# Editing a nanobody against a COG3650 family protein

The target was a COG3650 family protein from Novosphingobium, possibly a single domain of it, and the binder was a 125-residue nanobody.

Target sequence: MPGDAADHRPWNGITAQETVHFMGTEPFWNGTVGPRGLTYATPGDEKGETAPVTRFAGRGGVSFSGVLSDKPTTLVVTPGECSDGMSDARYPFIVTLRIGETTLKGCGWTDREPRSRTGG

Starting design: EVQLVESGGGLVQPGGSLRLSCAASGFVPGISSDAWFRQAPGKEREGVSGILTANGRTYYADSVKGRFTISSDNAKNTVYLQMNSLRPEDTAVYYCARVVFRDEGGNYLRLYTYWGKGTLVTVSS

Here is the predicted structure of the unmutated complex.
Amino acid sequence: MPGDAADHRPWNGITAQETVHFMGTEPFWNGTVGPRGLTYATPGDEKGETAPVTRFAGRGGVSFSGVLSDKPTTLVVTPGECSDGMSDARYPFIVTLRIGETTLKGCGWTDREPRSRTGG
Amino acid sequence: EVQLVESGGGLVQPGGSLRLSCAASGFVPGISSDAWFRQAPGKEREGVSGILTANGRTYYADSVKGRFTISSDNAKNTVYLQMNSLRPEDTAVYYCARVVFRDEGGNYLRLYTYWGKGTLVTVSS
């Protein structure tokens, strides 16, 4: 966790080998990002689009940069309690996804840092 | 199974209003939204508006904010789209959809979309 101005070490809460799952509800979107790339899915394209990404681990989180549908794309994952706004689930990461001029906010989790589940 | 039936489309002049209805039946567990999409000739289907099933929160595409209002009547399982200040570029087939995240285990959420057949809205002088 960042918090000390003299600490220049990259944040290590999500490793390069881990897959981050993410989702949002306004509108609905979801996907994954990790060593196999970024997959972004919507109601109109449930299988989603996958693109290779470059990962950067900063002091306060990780980002992934690539291209989806010929648009510059950046996904940023930061630690913080996140809610989907609809269920009792709590998510350990906040996700911001920019595709071209569109910005989407949502929640993320990993196998090591799972979301809490409220039903089946 | 989820079934969705749209009604209320038609021909209207620019600046006019229409109210679309979507009668829904069937239940799917999960995190869900009822939503309207539209598809104009030669274009891809795009999201217009949605309403979250659990709490009634709404969202809108930028192109319709301030002109369209989504609402629901849960007792009738019906979702409405009030379309005001209509423009020729709003001409499209409008589709009702139910969009659901389902917990598939293993920390995976899967997205499912159930579509209606659509109702045509034409905005023309």

Numbering runs sequentially along each chain and follows no antibody scheme. All structures and outcomes here were computed, and none was tested by experiment.

The starting design sat around the target's exposed Phe28, which met side chains from all three CDRs. CDR1 and CDR2 also covered target Met86, and binder Arg57 formed a salt bridge with target Glu26. In CDR3, Val99, Leu111 and Thr113 gathered around target Pro43, while Phe101 and Leu109 lay against target Met23. Farther out, binder Asn107 met target Trp109, and binder Asp103 paired with target Arg115 and Arg117.

Each step made one edit to the working design, meaning the best design so far.

## Step 1: L111P

Next to the working design, the L111P variant was predicted to bind far worse. Leu111 in CDR3 had rested against target Phe28, Thr42 and Pro43, and with proline no reliable complex emerged. Proline has less reach and constrains the backbone, either of which could have disturbed this patch. Leucine stayed.

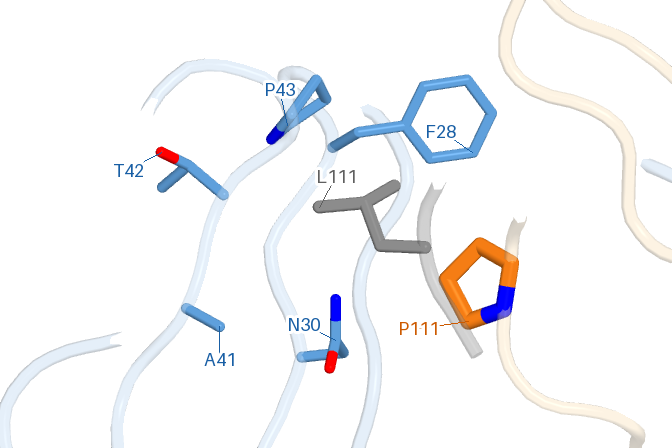
L111P near target Phe28, Thr42 and Pro43, with the old side chain gray, the new one orange and target residues blue. The close-ups each come from a single predicted structure, whose polar contacts are dashed; the description keeps to bonds found in a majority of the models.

## Step 2: V99A

The V99A variant was expected to lose much of its affinity and was set aside. Val99 in CDR3 had touched target Phe28 and Pro43. The alanine variant could not be placed with confidence, so there were no new contacts to explain the loss.

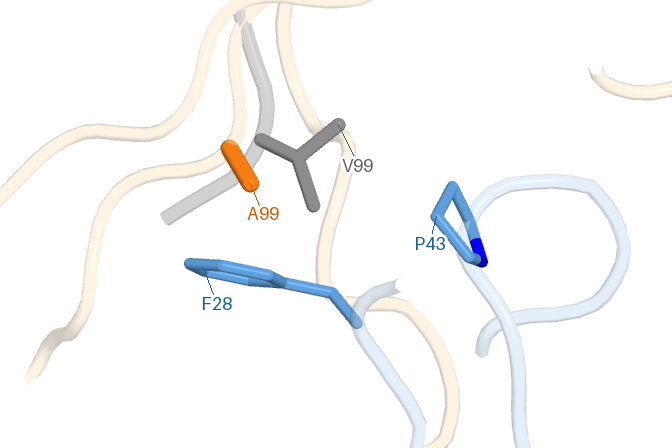
V99A laid onto the earlier design's pose, beside target Phe28 and Pro43.

## Step 3: F101E

F101E brought no predicted gain or loss and was not kept. The CDR3 phenylalanine had lain against target Met23, Phe28, Trp29 and Asn30. Glutamate still reached Met23 and Phe28 and hydrogen-bonded to Asn30, although binder Asp103 lost its salt bridge to target Arg117. The new polar bond may have offset the losses.

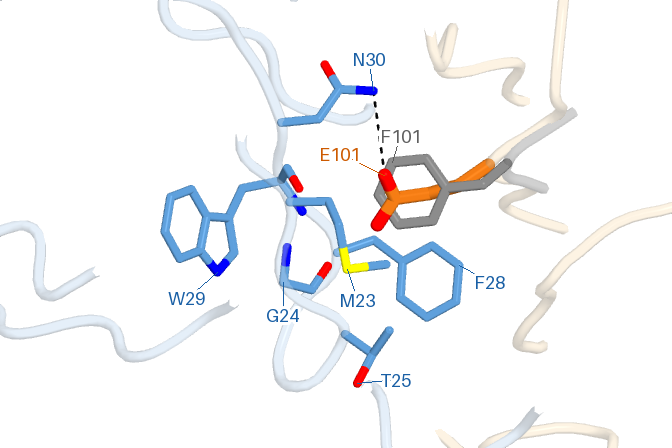
F101E with target Met23, Phe28, Trp29 and Asn30.

## Step 4: Y112H

On a computed first look, Y112H seemed to help binding. Tyr112 in CDR3 had only grazed target Glu46, whereas histidine formed a hydrogen bond with it. The shorter ring probably placed a donor where the carboxylate could use it. The edit joined the working design.

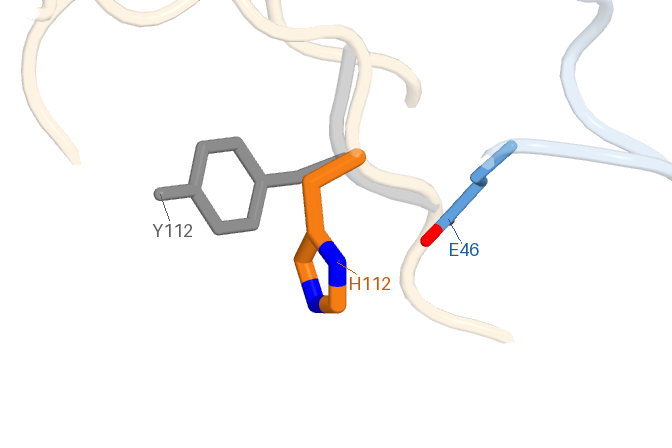
Y112H beside target Glu46.

## Step 5: T53R

With T53R in place, the modelled target was engaged about as well as before. Threonine and arginine alike only brushed target Met86 from this CDR2 position, so the added charge found no partner. Binder Ile31 picked up contact with target Phe28, but the edit was left behind.

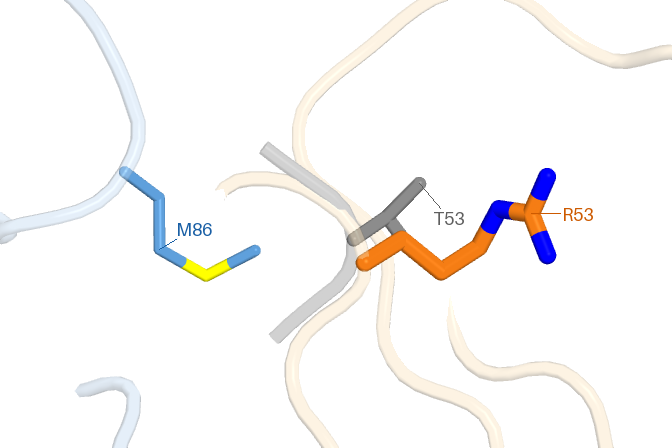
T53R beside target Met86.

## Step 6: L111H

Compared with the working design, L111H was predicted to bind far worse. Leu111 had nestled among target Phe28, Asn30, Thr42 and Pro43, and histidine yielded no trustworthy pose. A flat, polar ring may fit poorly where a branched, nonpolar side chain had sat. Leucine remained.

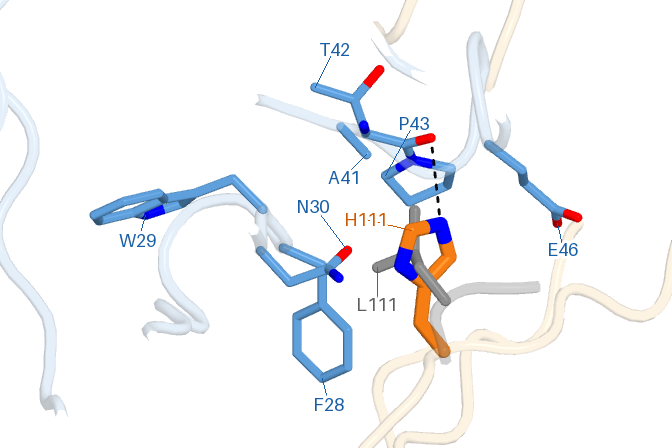
L111H with target Phe28, Asn30, Thr42 and Pro43.

## Step 7: V99A

Made on the design carrying His112, V99A was expected to gain affinity, and it was adopted. Alanine kept valine's contacts with target Phe28 and Pro43. Binder Phe37 reached target Gly44, and binder Asn107 traded packing on target Trp109 for hydrogen bonds to that residue and the Thr110 backbone.

The smaller side chain may have let the binder settle differently. Only Y112H separated this variant from the one in step 2, so the outcome appeared to depend on the background, though the contacts did not show why.

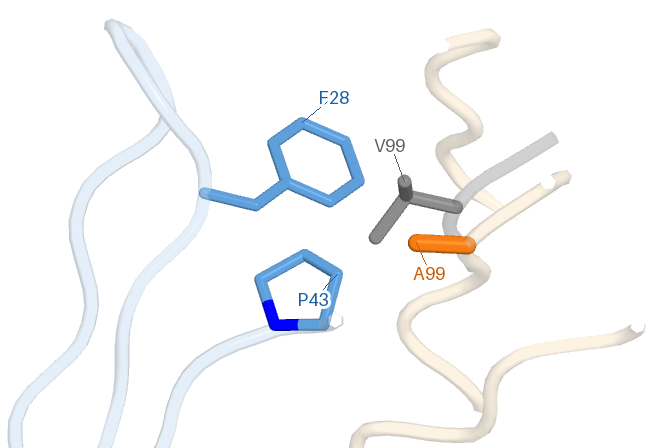
V99A beside target Phe28 and Pro43.

## Step 8: L111H

L111H, now alongside Ala99, was dropped, with far worse predicted binding. Leu111 had been touching target Asn30, Thr42 and Pro43, and histidine again left the binding mode unresolved. Shrinking residue 99 had apparently done nothing to accommodate the ring.

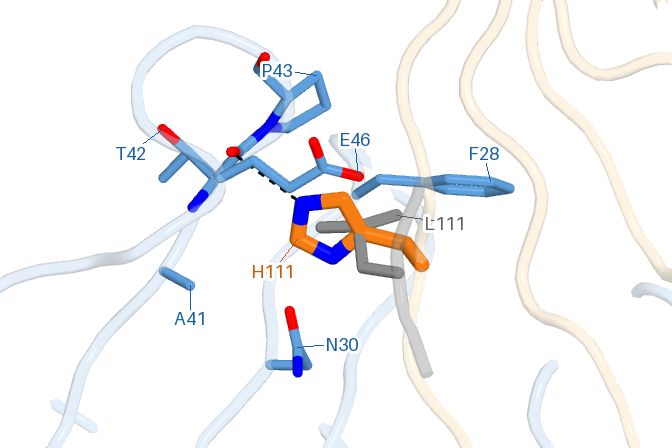
L111H with target Asn30, Thr42 and Pro43.

## Step 9: A99P

A99P seemed neutral for predicted binding. Proline met target Phe28 and Pro43 as alanine had, and binder Asn107 regained packing on target Trp109. However, binder Phe37 left target Gly44, Leu52 left target Phe28, and His112 lost its bond to target Glu46. The compact ring was tolerated, but alanine stayed.

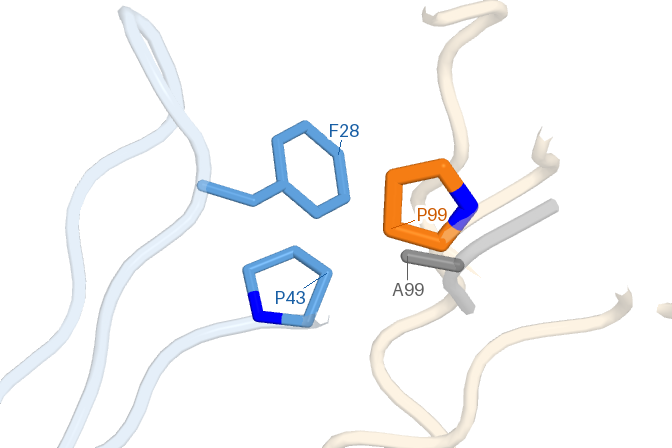
A99P beside target Phe28 and Pro43.

## Step 10: T113M

With T113M in place, the target was predicted to be held less well, and the edit was rejected. Thr113 in CDR3 had hydrogen-bonded to the backbone of target Pro43. Methionine packed against Pro43 and Glu46 and kept a main-chain bond to Glu46, but had no hydroxyl for the Pro43 bond.

Binder His112 also lost its bond to Glu46, and framework residues Phe37 and Trp115 came away from target Gly44. The longer side chain probably loosened this whole edge.

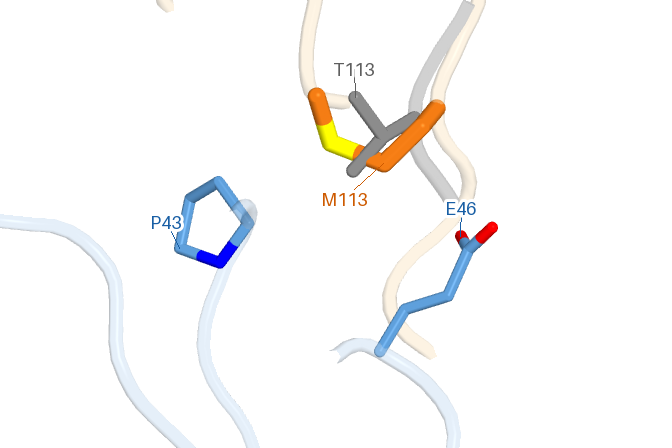
T113M beside target Pro43 and Glu46.

## Step 11: S32N

Next to the working design, S32N was predicted to bind about equally well. Both serine and asparagine merely skimmed target Phe28 and Met86 from CDR1, which suggested that this position contributed little directly. Serine was retained.

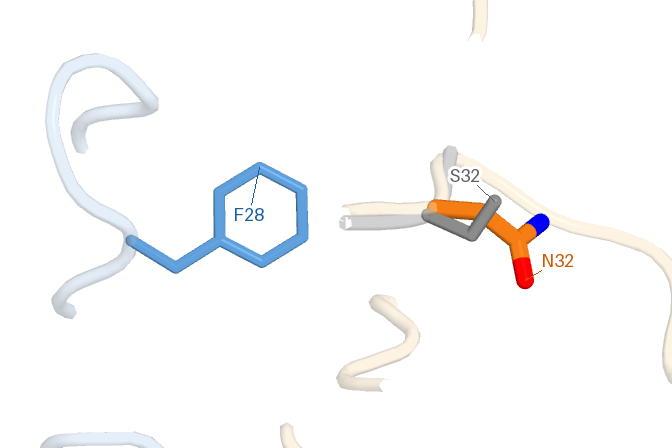
S32N beside target Phe28.

## Step 12: N107I

The N107I variant was expected to suffer a large loss of affinity and was discarded. Asn107 in CDR3 had hydrogen-bonded to target Trp109, Asp111 and the Thr110 backbone while resting on Pro114. Isoleucine gave no dependable pose. Its side chain cannot form hydrogen bonds, so it probably removed a polar anchor.

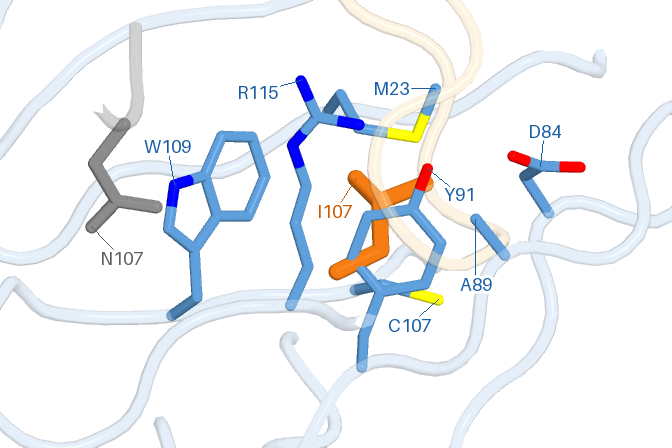
N107I laid onto the earlier design's pose, with target residues including Met23, Trp109 and Arg115.

## Step 13: Y108D

Y108D offered neither gain nor loss in predicted binding and was passed over. Tyr108 in CDR3 had leaned on target His21, which the shorter aspartate hardly reached. Binder Phe37 also lost touch with target Pro43. Neither contact appeared essential.

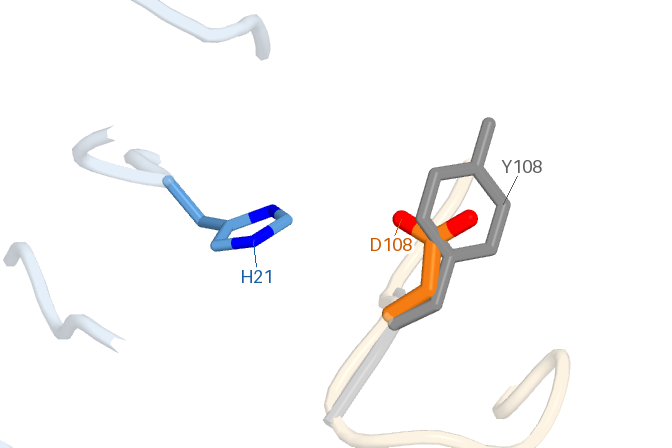
Y108D beside target His21.

## Step 14: Y108N

Y108N likewise looked binding-neutral in the computation. Asparagine made only faint contact with target His21, and binder Asn107 slipped off target Pro114. Charged and uncharged replacements had fared alike, suggesting that the tyrosine ring added little. It stayed, since neither improved on it.

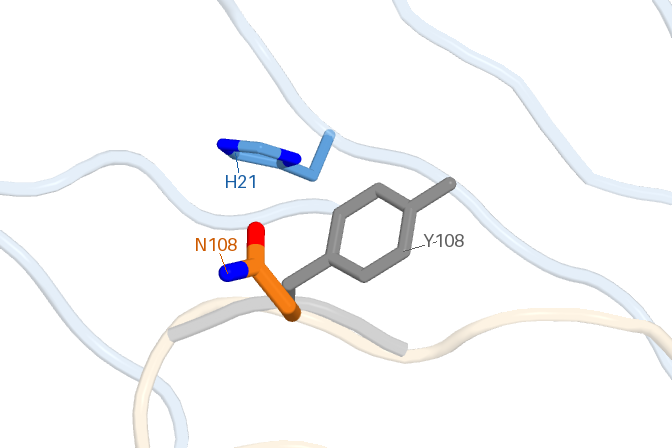
Y108N beside target His21.

## Step 15: R57T

With R57T in place, predicted engagement was about unchanged, and the edit was not taken up. Threonine scarcely reached target Glu26, giving up the packing and salt bridge of the CDR2 arginine. Binder Asn107 also exchanged a hydrogen bond to target Trp109 for packing. The salt bridge may have been worth little because water competes well for exposed charges.

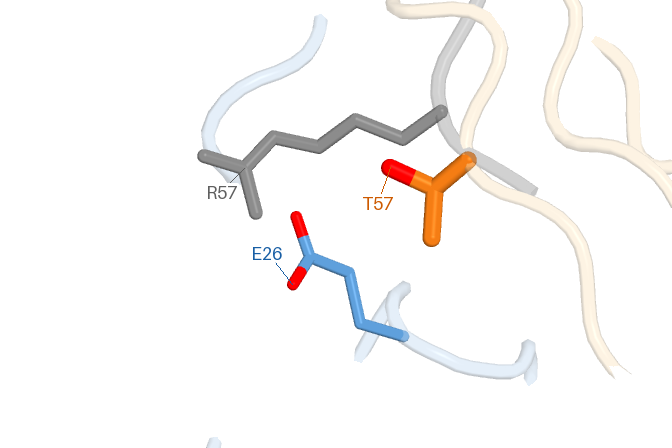
R57T beside target Glu26.

## Step 16: L52D

Against the working design, L52D was predicted to bind about as well. Leu52 in CDR2 had touched target Glu26, Phe28 and Met86, while aspartate kept only Met86. Binder Tyr59 gained a hydrogen bond to the backbone of target Thr25, which may have compensated. Leucine stayed.

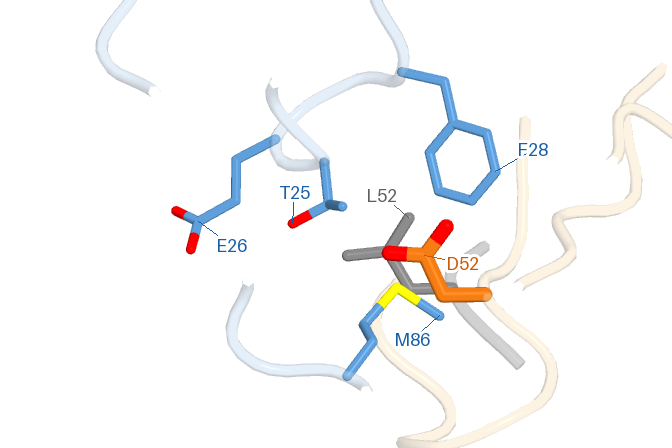
L52D with target Thr25, Glu26, Phe28 and Met86.

## Step 17: I31L

The I31L variant was expected to gain affinity and became the working design. Ile31 in CDR1 had contacted target Phe28, Met86 and Ser87, yet leucine rested only on Met86. Binder Asn107 swapped a hydrogen bond to target Trp109 for packing. These contacts did not explain the gain, though moving the branch farther from the backbone may have eased the fit.

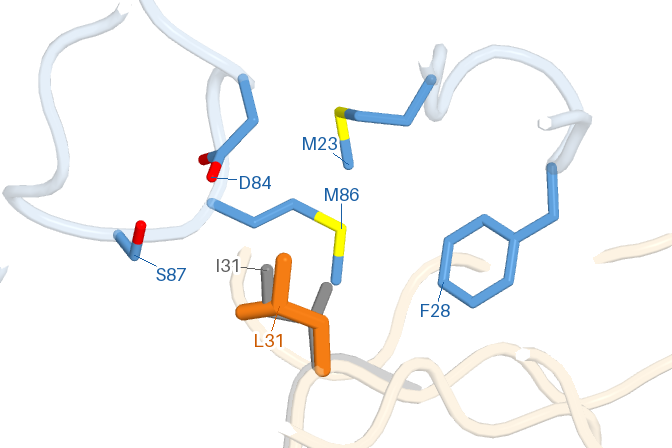
I31L with target Phe28, Met86 and Ser87.

## Step 18: A99G

A99G was dropped, as its predicted binding was far worse. Alanine's methyl group had touched target Phe28 and Pro43, and without it no credible complex was obtained. Glycine removes that packing and frees the backbone, and either effect could have unsettled CDR3.

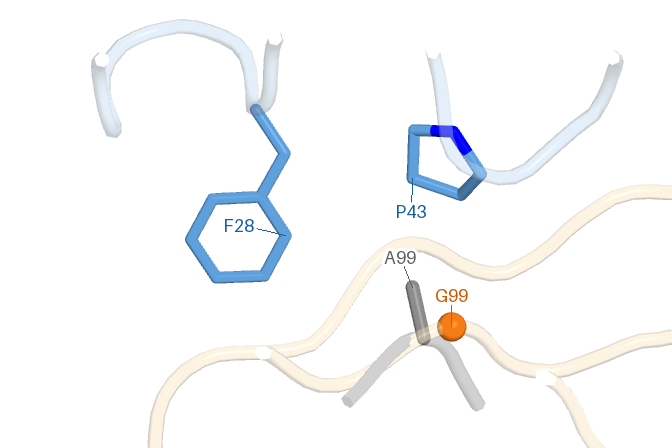
A99G beside target Phe28 and Pro43.

## The resulting design

The best design carried Y112H, V99A and I31L. It was predicted to bind far better than the starting design, with a confidently modelled interface.

Final design: EVQLVESGGGLVQPGGSLRLSCAASGFVPGLSSDAWFRQAPGKEREGVSGILTANGRTYYADSVKGRFTISSDNAKNTVYLQMNSLRPEDTAVYYCARAVFRDEGGNYLRLHTYWGKGTLVTVSS

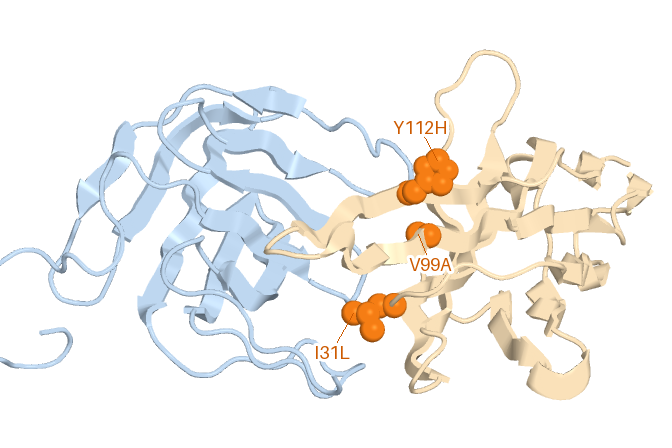
The whole final complex, with the target pale blue, the binder pale orange and the side chains that differ from the start as orange spheres.

## What this target wants from a binder

The predictions favored a close CDR3 fit around target Phe28 and the stretch from Thr42 to Glu46. Binder position 111 did best with leucine, as proline and histidine were both heavily penalized. Position 99 favored a compact nonpolar side chain: alanine beat valine only once His112 was present, proline matched alanine, and glycine fared far worse.

The predictions also favored specific polar partners. These were binder His112 for target Glu46, Thr113 for the target's Pro43 backbone, and Asn107 for the region around target Trp109. Hydrophobic replacements at 107 and 113 are best avoided on this evidence. In CDR1, leucine was preferred to isoleucine at position 31, against target Met86.

Binder positions 32, 52, 53, 57, 101 and 108 accepted the edits tried with little predicted change, even when packing or a salt bridge was lost. Binder Asp103 and Leu109 contacted the target but were never edited, so their importance remained untested.